Substitutions in a nanobody against a dinitrogenase iron-molybdenum cofactor biosynthesis domain-containing protein

The surface covered by this nanobody consists of a helix and neighboring strands and loops, where charged and hydrophobic side chains lie close together. It belongs to a dinitrogenase iron-molybdenum cofactor biosynthesis domain-containing protein from Desulfobacterales. None of the binders has been made or assayed, and all structures and outcomes are computed.

Target sequence: MKIALTVWEDRISPVFDVANRLLLADIKQGRMVKTSLMEINPGSLPQLVEIFKRMGISVLICGAISEIPANIISDGGIQLIPFISGKTDHILDAYIIGKPIMPAFAMPGVKRCRRRRGQLLPLSGNEPNRGKRPGRVSS

Starting nanobody: QVQLVESGGGLVQAGGSLRLSCAASGITVGDFSLAWYRQDPGKQRALVARIYDDGFALYDDSVKGRFTISRDNAKNTVHLQMNSLKPEDTAVYYCNARLIYNGPDYWGQGTQVTVSS

Predicted starting complex, target first:
Amino acid sequence: MKIALTVWEDRISPVFDVANRLLLADIKQGRMVKTSLMEINPGSLPQLVEIFKRMGISVLICGAISEIPANIISDGGIQLIPFISGKTDHILDAYIIGKPIMPAFAMPGVKRCRRRRGQLLPLSGNEPNRGKRPGRVSS
Amino acid sequence: QVQLVESGGGLVQAGGSLRLSCAASGITVGDFSLAWYRQDPGKQRALVARIYDDGFALYDDSVKGRFTISRDNAKNTVHLQMNSLKPEDTAVYYCNARLIYNGPDYWGQGTQVTVSS
Repeated sequence: MKIALTVWEDRISPVFDVANRLLLADIKQGRMVKTSLMEINPGSLPQLVEIFKRMGISVLICGAISEIPANIISDGGIQLIPFISGKTDHILDAYIIGKPIMPAFAMPGVKRCRRRRGQLLPLSGNEPNRGKRPGRVSS
Repeated sequence: QVQLVESGGGLVQAGGSLRLSCAASGITVGDFSLAWYRQDPGKQRALVARIYDDGFALYDDSVKGRFTISRDNAKNTVHLQMNSLKPEDTAVYYCNARLIYNGPDYWGQGTQVTVSS
């Protein structure tokens, strides 16, 4: 399988919307076969998704991403793992041995919280916030 | 040139502990990510634990909570503290050093760990 990471130096680029470089990783049978770097322009998202499809890239790992770019990538059939931070070698090594990237490499403030809006919410109006329990508030 | 020498392997009863050590020469380990791999007969080497130059550590799920990787840059060494050992932990364990991701690795000759029931 082939995966892509938006990178800056040796880390995940903090913001996808301005990232200009991908690290491409080819993984076979739980082993890294090769890596390569590719320059990108995130302002050309339909072209980027077409490139991903031609290259057989099925997963994108990135930092913070706006809702519109995230939807374009996901609608293009690419699995998106967003709001990730950290060194690319840490994340790649973890991914290859089958460890979940979330929450281990989540950006600060991004948790398993289910919000009423955003991509992580299952459905609207479903369940109340867990923070409603009386007597559990402490300073 | 570069040499990694493992020590601390041996025979231990299930539930016991071992501490593996790897001494490096020809490199300064502080810039490297350091790891322990294991090899079962007829299989490829598999990562057990890796510690990076910033102190982040990655563990295989089968050893998490039982094994602890650590580095001592002043002594140019990496260690694997192996607690609550099981017969399934029986393997040859190899020290590994990597400077550049997907670049050349350095390997030790391996040390046998045998856990008896």

Residues are numbered sequentially along each chain, without an antibody numbering scheme. All substitutions are in the binder, and each variant is built on and compared with the reference, the best design up to that point. In the starting design, binder R50, Y52, R98 and Y101 converge on D93 of the target helix, while binder D61 pairs with target K99.

N102->I replaces a CDR3 residue that only grazes target M32, K34 and T35. The substitution is predicted to be tolerated, with no clear gain, and the reference stays. I102 packs against target T35 and binder Y101 reaches target T88, but Y101 loses its hydrogen bond to D93, so the changes may cancel.

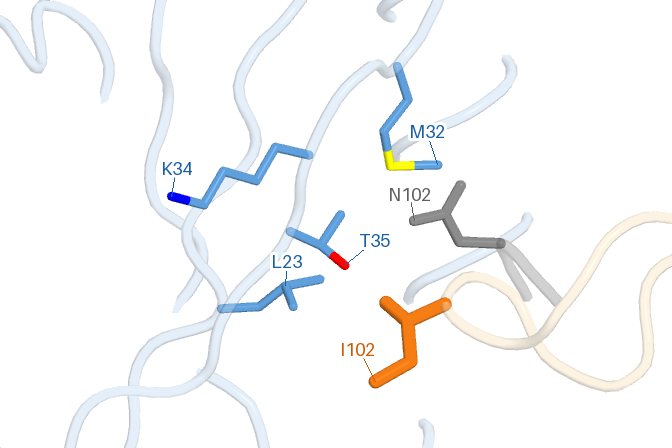
N102->I beside target M32, K34 and T35, with the old side chain in gray, the new one in orange and target residues in blue. These views use one predicted model apiece and draw its polar contacts as dashes; the discussion ignores those that don't recur across predictions.

R50->V + Y52->V + L58->T alters three CDR2 residues. R50 forms a salt bridge with target D93, Y52 hydrogen-bonds to it and lies against D89 and H90, and L58 covers D93, A94, I97 and K99. The variant ranks far worse and cannot be placed reliably on the target. The shorter side chains probably give up both polar bonds and much of the packing along the helix.

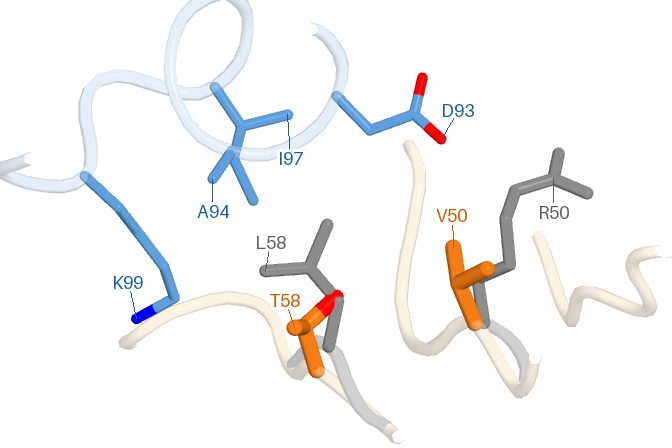
R50->V and L58->T, overlaid on the reference pose, near target D93, A94, I97 and K99.

R98->L acts on the CDR3 arginine that also pairs with target D93. A much weaker binder is expected, and no dependable binding mode emerges. This single change suggests that the acidic face of the helix needs a positive partner here, which leucine cannot supply.

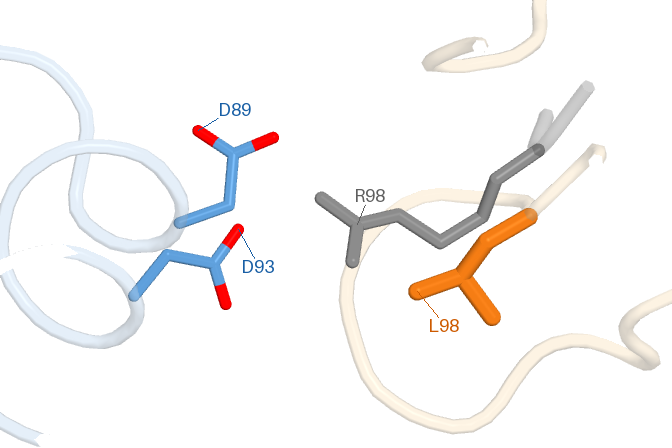
R98->L with target D89 and D93.

F56->Y + L58->G changes the CDR2 ring resting on target H90 and F105, along with the leucine over the end of the helix. The pair is predicted to be severely damaging, and the complex becomes uncertain. Glycine removes the side chain that covered target I97, a plausible cause, although the two effects are not separated.

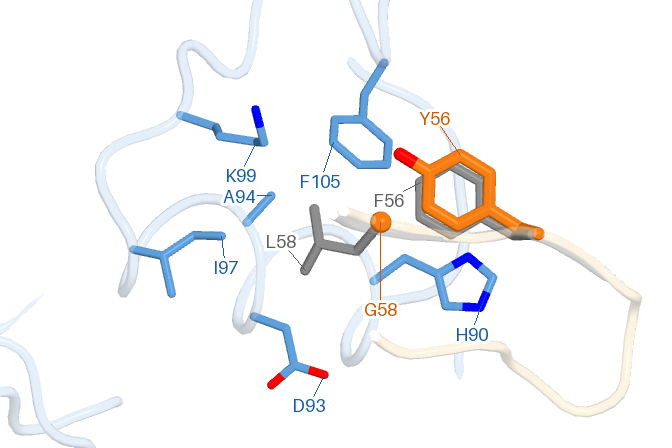
F56->Y + L58->G, overlaid on the reference pose, near target H90, A94, I97 and F105.

Y52->F + D53->L + Y101->F involves both tyrosines that hydrogen-bond to target D93, and a CDR2 aspartate at the fringe of target K87. Y101, in CDR3, also lies against target M32, D89 and L92. This variant ranks far worse, with no well-defined placement. Removing both hydroxyls may leave D93 short of partners, though the leucine could also contribute.

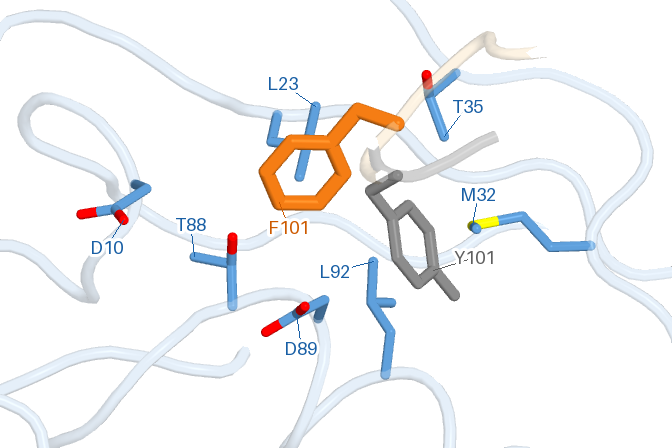
Y101->F among target D10, L23, M32, T88, D89 and L92.

F56->Y + Y101->F + P104->L combines the changes at the rings touching target H90 and D93 with one at a CDR3 proline that has no stable contact. It is expected to be a stronger binder and becomes the reference. The binder shifts, and F101 now sits among target V7, D10, L23, L37 and T88. Y56 keeps H90, while L104 makes no lasting contact. Binder Y37, Q44 and R98 gain packing on target R31, Q29 and M32, respectively, and L58 leaves A94. The largely nonpolar pocket plausibly suits phenylalanine, but no substitution can be credited alone. Both ring changes also occur in poorly ranked variants, so their context matters.

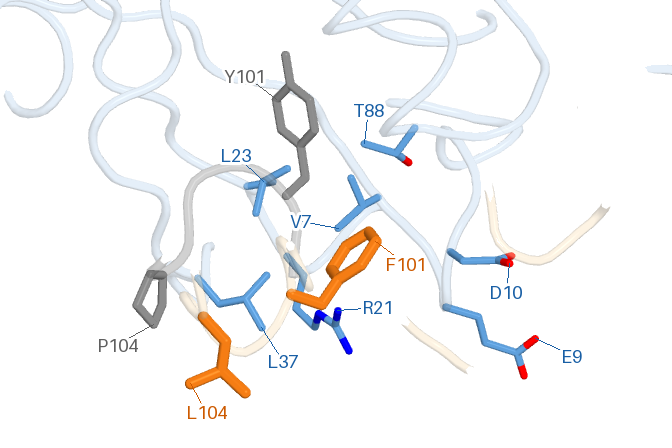
Y101->F and P104->L, with the old binder overlaid on the new pose, near target V7, D10, L23, L37 and T88.

Y59->E + I100->Y changes a CDR2 residue that brushes target I97 and K99, and a CDR3 residue that now packs against target L23, M32, T35 and D89, with a backbone hydrogen bond to T35. The prediction is for much weaker binding. The binder moves again: E59 makes a backbone hydrogen bond to K99, but Y100 has no stable contact and F101 loses target V7. Tyrosine may be too bulky for the space isoleucine fills.

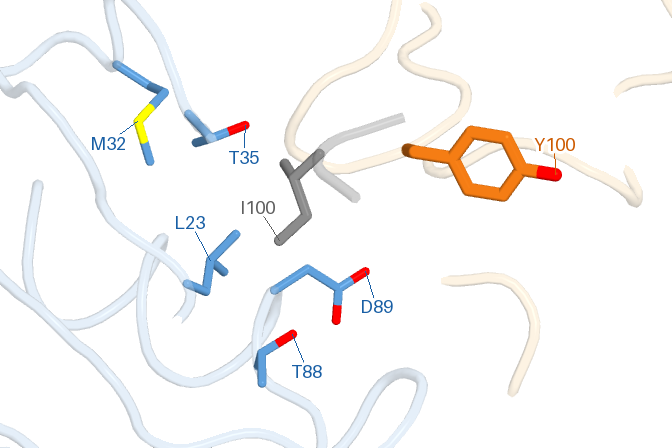
I100->Y near target L23, M32, T35, T88 and D89.

N102->R concerns a CDR3 position with no persistent target contact in the reference. It is predicted to be advantageous and is carried forward. R102 makes no stable contact either, but binder R98 gains a salt bridge with target D89. The effect seems indirect, perhaps through loop conformation or added positive charge near an acidic surface.

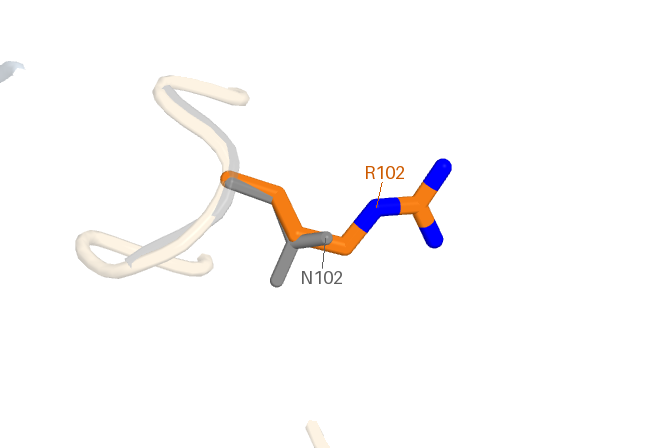
N102->R, with no target residue close enough to be drawn.

Y56->H + Y59->S replaces the CDR2 tyrosines that pack on target H90 and skim K99, respectively. The result ranks far below the reference. H56 still meets H90 and S59 adds a backbone hydrogen bond to K99, so the contacts do not explain the loss.

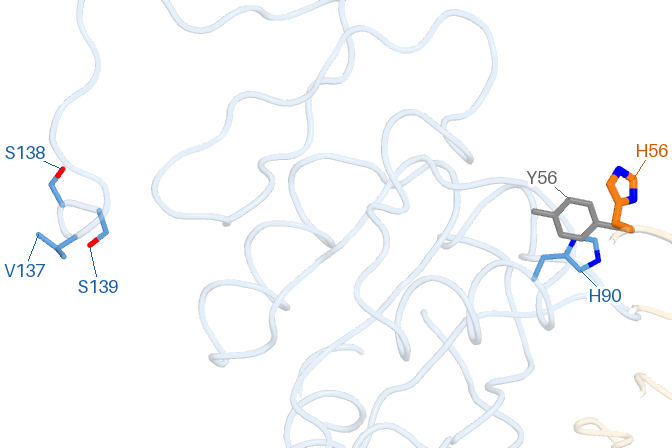
Y56->H with target H90, V137, S138 and S139.

S33->G + D53->S + A57->L affects peripheral positions: CDR1 S33 grazes target D89, D53 grazes target K87, and A57 in CDR2 has no stable contact. The combination is predicted to be highly damaging and yields no reliable complex. Such slight contacts hardly account for this, and altered loop shape is one possibility.

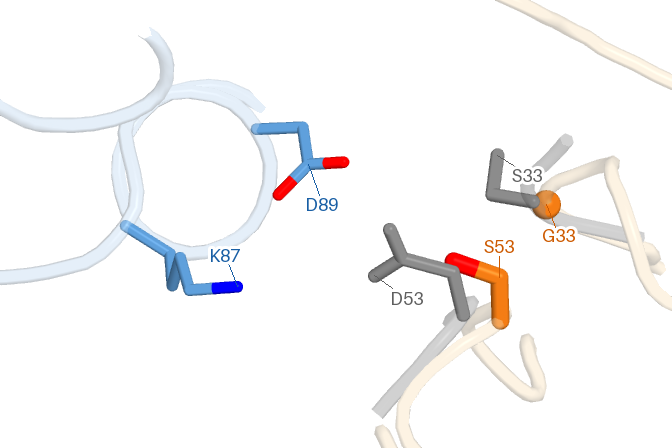
S33->G and D53->S near target K87 and D89.

R98->W + D105->T replaces the arginine that packs on target M32 and bridges D89 and D93, plus a CDR3 aspartate in marginal contact with M32. The variant is expected to be a far weaker binder. W98 keeps M32 in a shifted complex but loses both salt bridges, T105 has no stable contact, and binder I100 no longer packs on target T35. As with leucine at position 98, the missing charge is the likely cause.

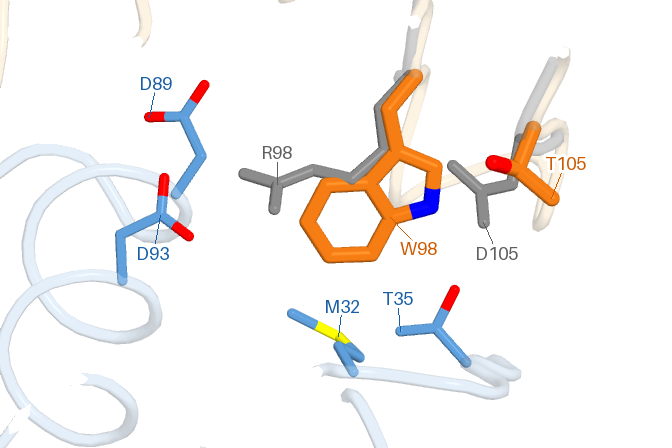
R98->W + D105->T near target M32, T35, D89 and D93.

D53->N + D54->P + L58->K changes two CDR2 aspartates lightly touching target K87 (D54 also brushes H90), and the leucine on target I97 and K99. It ranks far worse, and its placement is unresolved. Lysine would bring a positive charge next to K99, while proline may distort the loop.

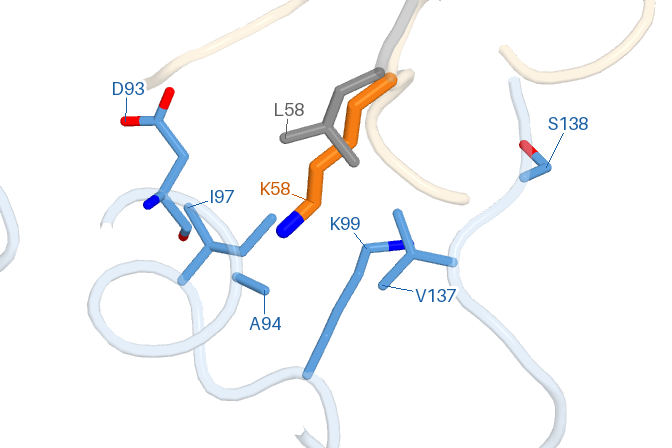
L58->K, overlaid on the reference pose, near target D93, A94, I97 and K99.

I100->L + F101->L alters the two CDR3 residues spread over the target strands, with I100 on L23, M32, T35, T88 and D89, and F101 on V7, E9, D10, L23, L37 and T88. Although chemically conservative, the change is predicted to be very damaging. L100 keeps most of its packing but loses the backbone hydrogen bond to T35, and L101 reaches only D10 and L23. Binder R98 also loses its salt bridge with target D89. Side-chain shape apparently matters here as well as hydrophobicity.

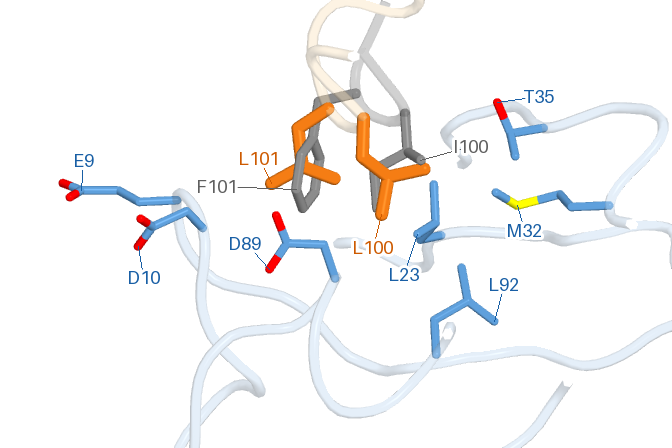
I100->L + F101->L among target D10, L23, M32, T35 and D89.

Y52->Q + A57->Y + F101->Y changes the tyrosine bonded to target D93, the noncontacting alanine and the phenylalanine in the pocket. Binding is expected to be much weaker, and no trustworthy arrangement is found. Loss of the ring on the helix or a hydroxyl forced into the pocket could be responsible, but neither is isolated.

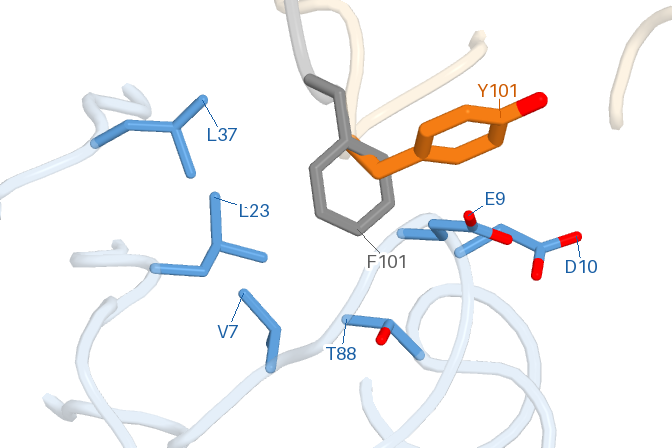
F101->Y among target V7, D10, L23, L37 and T88.

G103->D + D105->N modifies CDR3 residues that only graze target T35 and M32, respectively. This variant ranks better and becomes the reference. D103 packs against target K34 and T35 and hydrogen-bonds to T35, including its backbone, while N105 bonds to the backbone of M32. These bonds along the strand probably outweigh the lost packing of binder I100 on T35.

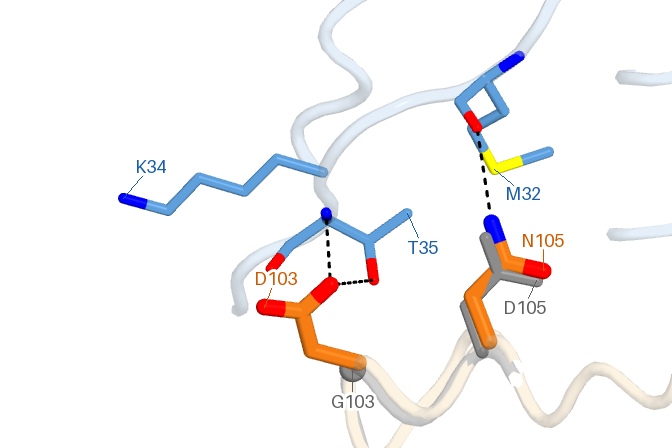
G103->D + D105->N beside target M32, K34 and T35.

The best design overall carries F56->Y + Y101->F + N102->R + G103->D + P104->L + D105->N. It ranks far better than the starting nanobody, and its interface is predicted with confidence.

Final nanobody: QVQLVESGGGLVQAGGSLRLSCAASGITVGDFSLAWYRQDPGKQRALVARIYDDGYALYDDSVKGRFTISRDNAKNTVHLQMNSLKPEDTAVYYCNARLIFRDLNYWGQGTQVTVSS

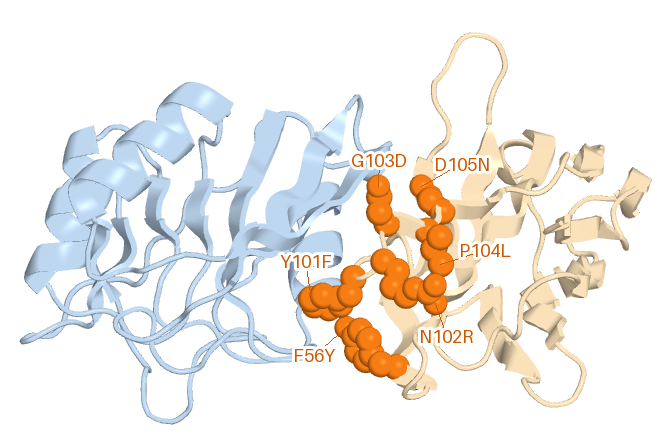
The whole final complex, with the target in pale blue, the binder in pale orange and side chains that differ from the start as orange spheres.

Against the target helix, the predictions favor arginines at binder positions 50 and 98 and tyrosine at 52, all engaging D93, with tyrosine at 56 on H90 and leucine at 58 over I97. Binder D54 and D61 complement target K87 and K99. On the target strands, they favor isoleucine at binder position 100, phenylalanine at 101 in the pocket lined by V7, L23 and L37, and short polar side chains at 103 and 105 that bond to T35 and M32. Arginine at 102 is preferred despite making no stable contact. The predictions most directly disfavor removing the charge at 98. They also argue against replacing Y52, L58 or I100, or shrinking F101, although that evidence comes from combined substitutions.